# Nanobody substitutions against a PTS EIIA type-4 domain

A lysine projects from a largely hydrophobic helix beside a glycine-rich loop on the target, a PTS EIIA type-4 domain-containing protein from Erysipelotrichaceae. All structures and binding effects described here were predicted by computation, and none was measured.

Target sequence: MIGIIITGHGRFASGMKSALEVIAGECENVKTVDFEQGCSVQHFEEKMRETIERQHAVFGQVIICADLVGGTPFKSSVLLTLKNSNVQVAGGTNLGLLLEVQAGAKTGSDAQHVLQNALEMCAGSMTLFKKKKQ

Starting nanobody: QVQLVQSGGGLVQAGGSLRLSCAASVRLSLILFIGWYRQAPGKQRELVADIAGDGMKEYADSGKGRFTISRDNAKNTVYLQMNRLKPEDTAVYYCHALYNIEEVDEAWGQGTQVTVSS

Backbone model:
Amino acid sequence: MIGIIITGHGRFASGMKSALEVIAGECENVKTVDFEQGCSVQHFEEKMRETIERQHAVFGQVIICADLVGGTPFKSSVLLTLKNSNVQVAGGTNLGLLLEVQAGAKTGSDAQHVLQNALEMCAGSMTLFKKKKQ
Amino acid sequence: QVQLVQSGGGLVQAGGSLRLSCAASVRLSLILFIGWYRQAPGKQRELVADIAGDGMKEYADSGKGRFTISRDNAKNTVYLQMNRLKPEDTAVYYCHALYNIEEVDEAWGQGTQVTVSS
């Protein structure tokens, strides 16, 4: 089983875990770190480091799913894990990605493989429903 | 591999302004995040400002409203405009880049002293 950390601006992480658990049931391997208004980057990084260390100690392999590639949650996650190949980081997270990552994490043992497969499964999942001309 | 060459800095009176520059040895499109950290004597290095590849900017509270980060993609250069400087802004300022060329790695500039006298 692979540990999962969801992180993002505001309550992205806690809100996404809430949505994930409605669909997939209770996820004991999923932790969240919110980057809320008024939180310093230093304080956020301390919380993120603690969470990474705990998940890594329990599971050995960790996947971090951040909201945006251009934000502090992603940047801090990459910097904190730059030299640790047992921790993989994704940005641009949506609920579909989290469902694929959780499904793979329950039975998988290689975070990179699970995350890469989940990203491939979610490619092109966003769409516009085209309506007929009137 | 990525080289960051800083310029600017120096001595300025309180209330004054300085502009720091950081030139990268690669196109900024290859850099995920670039910006500045600072370190005052006896303190930990702290984020001042950065800009992501998509243009998203973040500022530490200490400089918010006084500091502006910007980039010039044609010159592979990032700027930090520091206005209304205070003695508390005295520190060594370091340019930092997080990049993903063949693998994810980071680079630091050489550092530049900013000294704000009262």
């Amino acid at each position: 089983m692979i540990g999962i950390i969801i992180t993002g601006h505001g309550r992205f992480a806690s809100g996404m875990k809430s949505a994930l658990e409605v669909i997939a049931g209770e996820c004991e391997n999923v932790k969240t770190v919110d980057f809320e208004q008024g939180c310093s980057v230093q304080h956020f990084e301390e919380k993120m480091r603690e969470t990474i260390e705990r998940q890594h100690a329990v599971f050995g392999q960790v996947i971090i799913c951040a909201d945006l590639v251009g934000g502090t949650p992603f940047k801090s996650s990459v910097l904190l894990t730059l030299k640790n190949s047992n921790v993989q980081v994704a940005g641009g997270t949506n609920l579909g990605l989290l469902l694929e990552v959780q499904a793979g994490a329950k039975t998988g043992s290689d975070a990179q493989h699970v995350l890469q497969n989940a990203l491939e499964m979610c490619a092109g999942s966003m769409t516009l429903f085209k309506k007929k001309k009137q | 591999q990525v080289q960051l060459v800083q310029s600017g800095g120096g001595l300025v009176q309180a209330g004054g302004s300085l502009r720091l520059s950081c030139a990268a040895s690669v196109r900024l499109s290859l850099i995920l995040f670039i910006g500045w950290y600072r370190q005052a004597p006896g303190k930990q290095r702290e984020l001042v400002a950065d800009i992501a590849g998509d243009g998203m900017k973040e500022y530490a509270d200490s400089g918010k409203g006084r500091f502006t980060i910007s980039r010039d993609n044609a010159k592979n250069t990032v700027y930090l405009q520091m206005n209304r400087l205070k003695p508390e802004d005295t520190a060594v300022y370091y340019c930092h880049a997080l990049y993903n060329i063949e693998e994810v790695d980071e680079a630091w500039g050489q550092g530049t002293q900013v000294t704000v006298s009262s």

Numbering is sequential along each chain. Substituted residues are always the binder's, and the residues they contact are the target's.

Initially, the target's Lys75 formed a salt bridge with binder Asp50 and a hydrogen bond with binder Tyr37. The binder's CDR1 and CDR2 covered the loop around Gly70, while CDR3 lay against Val78, Leu79 and Leu82. Each design was built on and compared with the baseline, the best design up to that point.

## 1. Positions 105 and 106

In CDR3, aspartate 105 was changed to asparagine and glutamate 106 to methionine. Both had grazed Leu82, and Glu106 also Leu79. The modelled interaction got weaker, and the starting design remained the baseline. The variant had no reliable pose, so the effect of removing these charges beside the leucines could not be traced.

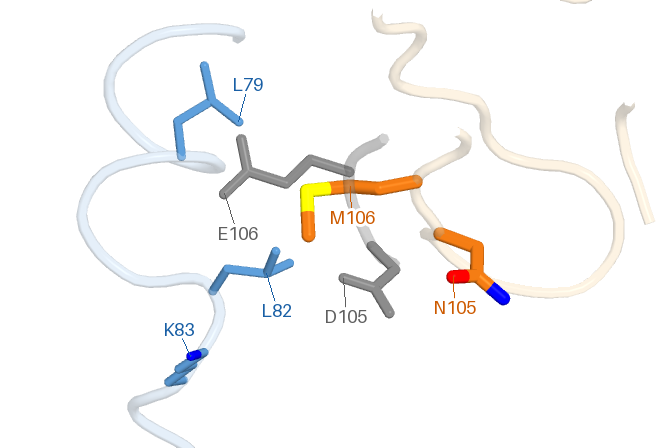
Glutamate 106 to methionine and aspartate 105 to asparagine near Leu79, Leu82 and Lys83, with old side chains gray, new ones orange and target residues blue. Dashes in these pictures mark polar contacts in a single prediction; the discussion ignores those that don't recur across predictions.

## 2. Positions 33, 52 and 98

This design changed phenylalanine 33 to leucine, alanine 52 to valine and leucine 98 to glycine. Phe33 (CDR1) had rested on Gly70, Gly71, Phe74 and Lys75, Ala52 (CDR2) on Gly70, and Leu98 (CDR3) on Val78 and Leu79. It underperformed in silico and was dropped. Its placement was uncertain, but losing an aromatic ring and a leucine side chain plausibly reduced hydrophobic coverage.

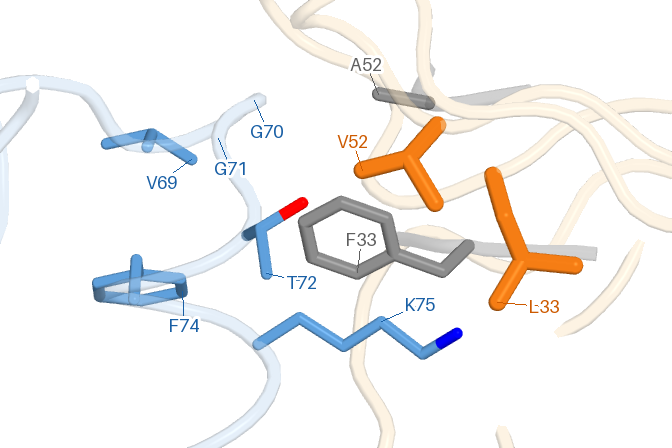
Phenylalanine 33 to leucine and alanine 52 to valine, with target residues Val69 to Thr72, Phe74 and Lys75.

## 3. Positions 50, 58 and 106

The substitutions were aspartate 50 to glycine, glutamate 58 to serine and glutamate 106 to glutamine. In CDR2, Asp50 had paired with Lys75 and Glu58 had hydrogen-bonded to Thr72, while Glu106 had skimmed Leu79 and Leu82. The combination was expected to hurt binding and was not kept. No dependable pose emerged, although glycine cannot form a salt bridge, which may have contributed.

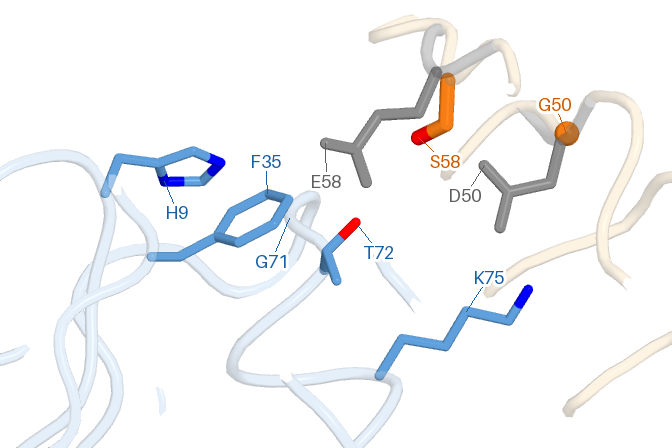
Glutamate 58 to serine and aspartate 50 to glycine, laid onto the earlier pose near His9, Phe35, Thr72 and Lys75.

## 4. Positions 54 and 106

Aspartate 54 to glycine, at a CDR2 position just reaching Gly70, accompanied glutamate 106 to glutamine at the edge of Leu79 and Leu82. The design came out ahead in the prediction and became the baseline.

Gln106 settled against both leucines, whereas Gly54 had no lasting contact. A neutral amide is probably easier to bury there than a carboxylate, though neither substitution was tested alone. Elsewhere, binder Met56 lost its contact with Gly71, and binder Glu58 its hydrogen bond to the Thr72 backbone.

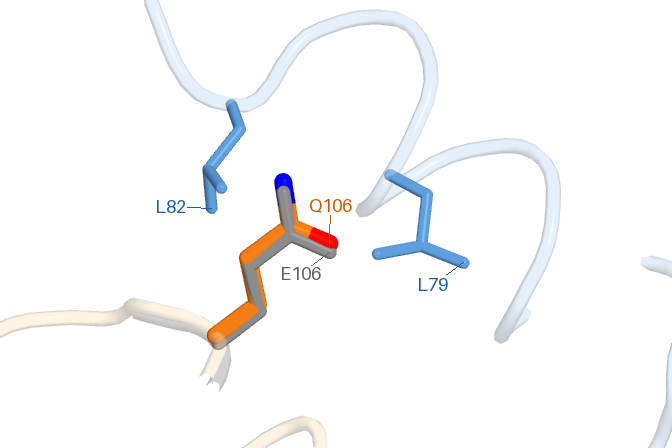
Glutamate 106 to glutamine beside the target's Leu79 and Leu82.

## 5. Positions 50 and 58

Aspartate 50 to glutamate lengthened the partner of Lys75, and glutamate 58 to leucine replaced a residue now only brushing His9, Phe35 and Thr72. The pair scored below the baseline, which stayed unchanged. The variant could not be placed with confidence. Position 50 kept its charge, so the salt bridge may depend on side-chain length, but Leu58 could also have been responsible.

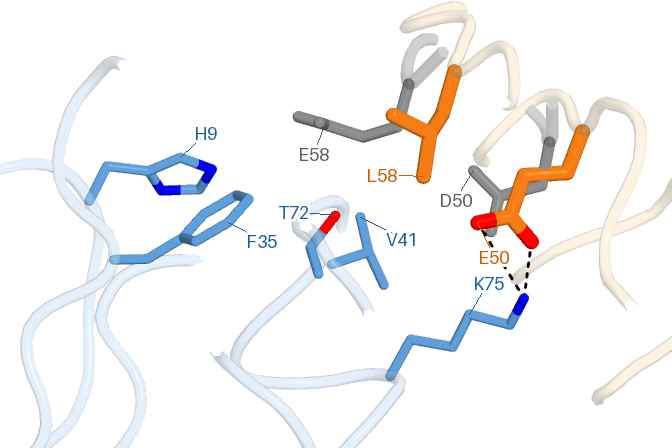
Aspartate 50 to glutamate and glutamate 58 to leucine near His9, Phe35, Val41, Thr72 and Lys75.

## 6. Positions 33, 50 and 106

Phenylalanine 33 to aspartate, aspartate 50 to glutamate and glutamine 106 to phenylalanine were combined. The old residues had contacted the glycine loop and adjoining helix, Lys75, and the two leucines, respectively. Predicted binding weakened, and the design was set aside. No trustworthy pose resulted. Among the possible causes, a small charged residue is a poor replacement for a ring lying over glycines and Phe74.

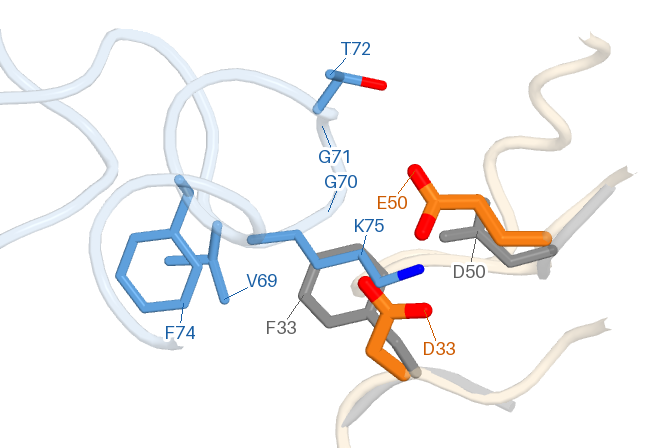
Phenylalanine 33 to aspartate and aspartate 50 to glutamate, laid onto the earlier pose near Gly70, Gly71, Phe74 and Lys75.

## 7. Positions 52, 98 and 105

This design carried alanine 52 to valine, leucine 98 to isoleucine and aspartate 105 to leucine. Ala52 had sat on Gly70, Leu98 on Val78 and Leu79, and Asp105 at the fringe of Leu82. It scored far below the baseline and was discarded. The binder's position was unresolved. Valine and isoleucine branch close to the backbone and may have crowded snug sites, but no single cause was isolated.

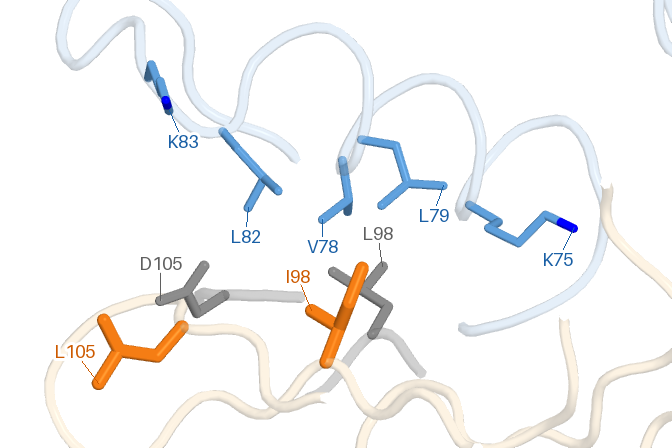
Leucine 98 to isoleucine and aspartate 105 to leucine near Lys75, Val78, Leu79, Leu82 and Lys83.

## 8. Position 98

The only substitution was leucine 98 to glutamate, at the contact with Val78 and Leu79. The modelled interaction became much weaker, so leucine stayed. Although no reliable pose was obtained, burying a carboxylate against aliphatic side chains would be costly. Together with the glycine and isoleucine designs, this suggested a need for both hydrophobicity and a suitable shape.

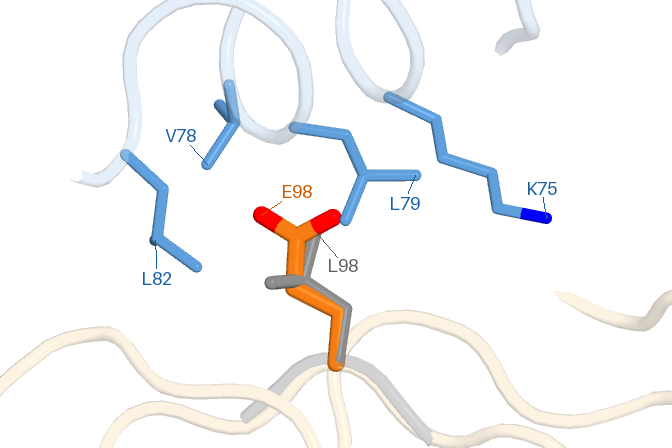
Leucine 98 to glutamate, laid onto the earlier pose near Lys75, Val78, Leu79 and Leu82.

## 9. Position 58

Glutamate 58 to phenylalanine altered the CDR2 residue in marginal contact with His9, Phe35 and Thr72. The design outperformed the baseline in silico and replaced it.

The ring nestled against Phe35 and Val41, while binder Leu47 lost its hold on Val41. Phenylalanine probably filled a hydrophobic patch that glutamate had left poorly covered. Serine and leucine offer less surface, though both had been tested only alongside substitutions at position 50.

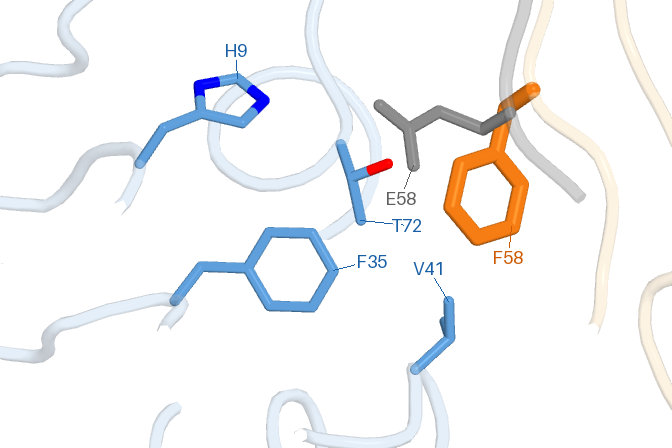
Glutamate 58 to phenylalanine among the target's His9, Phe35, Val41 and Thr72.

## 10. Position 104

Valine 104 to alanine shortened a CDR3 side chain that leaned on Leu82. The prediction was essentially unchanged, and the baseline was retained. Alanine only grazed Leu82, suggesting that the valine's extra contact had contributed little.

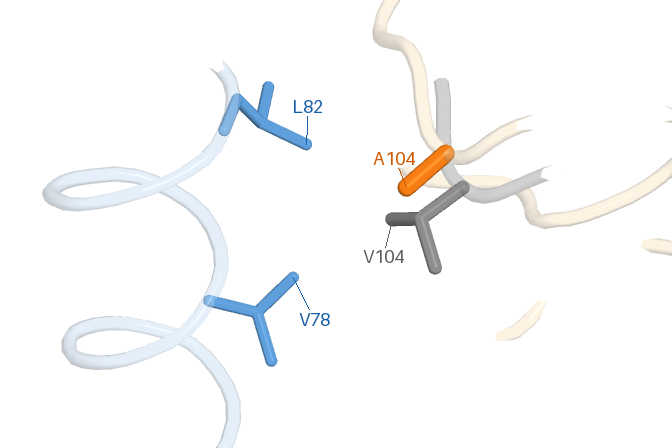
Valine 104 to alanine near the target's Val78 and Leu82.

## 11. Positions 50 and 105

Aspartate 50 to glutamine was paired with aspartate 105 to phenylalanine. The former had supplied the salt bridge to Lys75, and the latter had scarcely reached Leu82. The design fell far behind in the prediction and was rejected.

Gln50 still lay against Lys75 and hydrogen-bonded to it, while Phe105 found no stable partner. A neutral hydrogen bond probably could not replace the charge pair, although the exposed phenylalanine may have shared the cost.

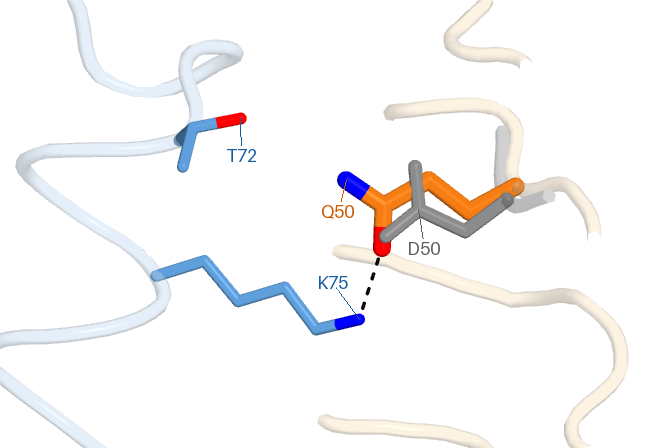
Aspartate 50 to glutamine near the target's Thr72 and Lys75.

## 12. Positions 33, 100 and 104

The substitutions were phenylalanine 33 to tyrosine, asparagine 100 to aspartate and valine 104 to alanine. Phe33 had covered Gly70, Gly71, Phe74 and Lys75, Asn100 (CDR3) had lacked a steady contact, and Val104 had met Leu82. The modelled interaction got stronger, and all three were carried forward.

Tyr33 preserved the ring's contacts and added hydrogen bonds to the backbone of Gly71 and Lys75. Binder Leu47 also regained Val41. Because Asp100 stayed clear of the target and Ala104 had been neutral alone, the tyrosine hydroxyl was the likeliest, though unproven, explanation.

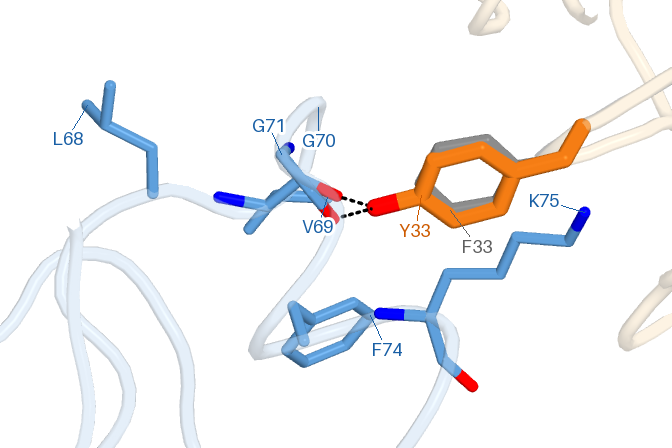
Phenylalanine 33 to tyrosine, with target residues Leu68 to Gly71, Phe74 and Lys75.

## 13. Positions 33 and 98

Tyrosine 33 to aspartate and leucine 98 to glycine replaced the ring over the glycine loop and the side chain against Val78 and Leu79. These substitutions were expected to hurt binding greatly, and the baseline stood. The pose was indeterminate, but removing two central packing residues probably left too little complementary surface.

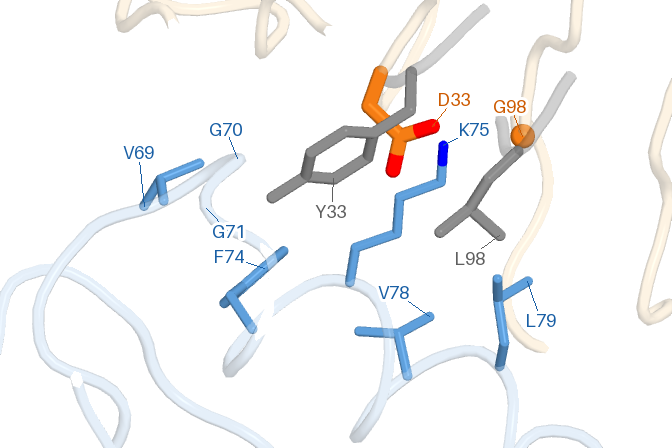
Tyrosine 33 to aspartate and leucine 98 to glycine near Gly70, Gly71, Phe74, Lys75, Val78 and Leu79.

## 14. Position 104

Alanine 104 to glutamine enlarged a residue in faint contact with Leu82. The design underperformed by a wide margin in silico, so alanine was kept.

Gln104 made no persistent contact. Binder Asp105 moved against Leu82, while binder Gln106 lost Leu79 and binder Leu47 lost Val41. Since valine and alanine had been interchangeable, the longer polar side chain may have disturbed how CDR3 sat on the helix.

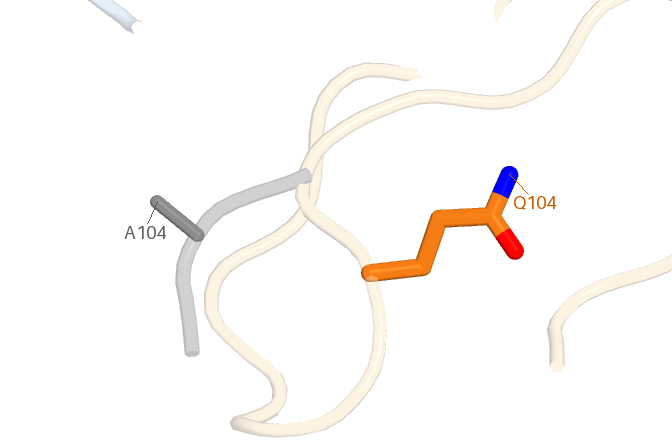
Alanine 104 to glutamine, with the old binder laid onto the new pose and no target residue close enough to draw.

## 15. Positions 53, 57 and 102

Glycine 53 to asparagine and lysine 57 to isoleucine in CDR2 were combined with glutamate 102 to aspartate in CDR3. None of the old residues had touched the target consistently. The design came out ahead in the prediction and became the baseline. The new residues were equally detached, so the contacts did not explain the gain.

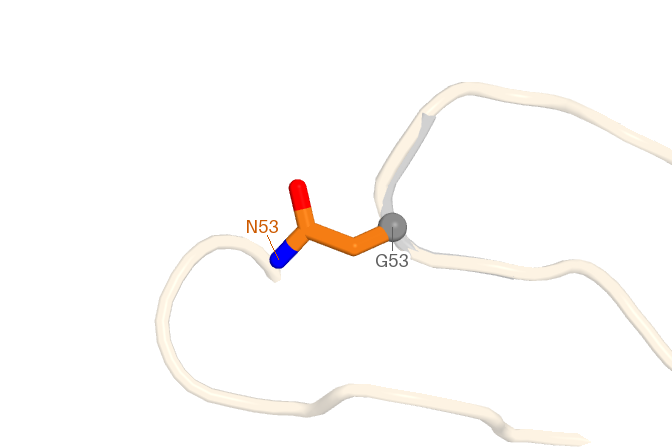
Glycine 53 to asparagine, with no target residue close enough to draw.

## The resulting design

Design 15 was the best overall, scoring far above the starting nanobody with a confidently modelled interface. It carried the substitutions from designs 4, 9, 12 and 15. Its Tyr33 retained the hydrogen bond to the Gly71 backbone, but not the one to Lys75.

Final sequence: QVQLVQSGGGLVQAGGSLRLSCAASVRLSLILYIGWYRQAPGKQRELVADIANGGMIFYADSGKGRFTISRDNAKNTVYLQMNRLKPEDTAVYYCHALYDIDEADQAWGQGTQVTVSS

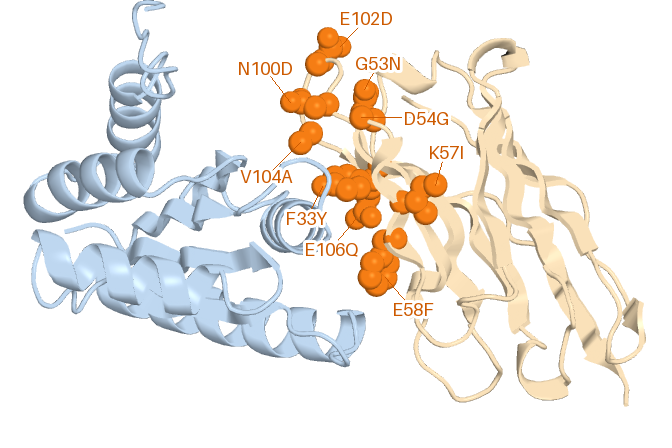
The final complex, with the target pale blue, the binder pale orange and side chains that differ from the start as orange spheres.

## What the predictions favor

The predictions favored a short acidic side chain at binder position 50, facing the target's Lys75, with hydrophobic packing around it. That packing came from tyrosine at 33 over the glycine loop and Phe74, phenylalanine at 58 against Phe35 and Val41, and leucine at 98 against Val78 and Leu79. Neutral glutamine at 106 appeared to suit Leu79 and Leu82, and position 104 accepted small nonpolar residues. The binder's Tyr37, Gln44, Leu47, Met56 and His96 also contacted the target but were never varied.

The clearest substitutions to avoid were glutamate at 98 and glutamine at 104, each predicted to be very harmful alone. Replacing Asp50, Ala52 or Asp105, or removing the ring at 33, also accompanied weaker modelled binding, though only in combination with other substitutions.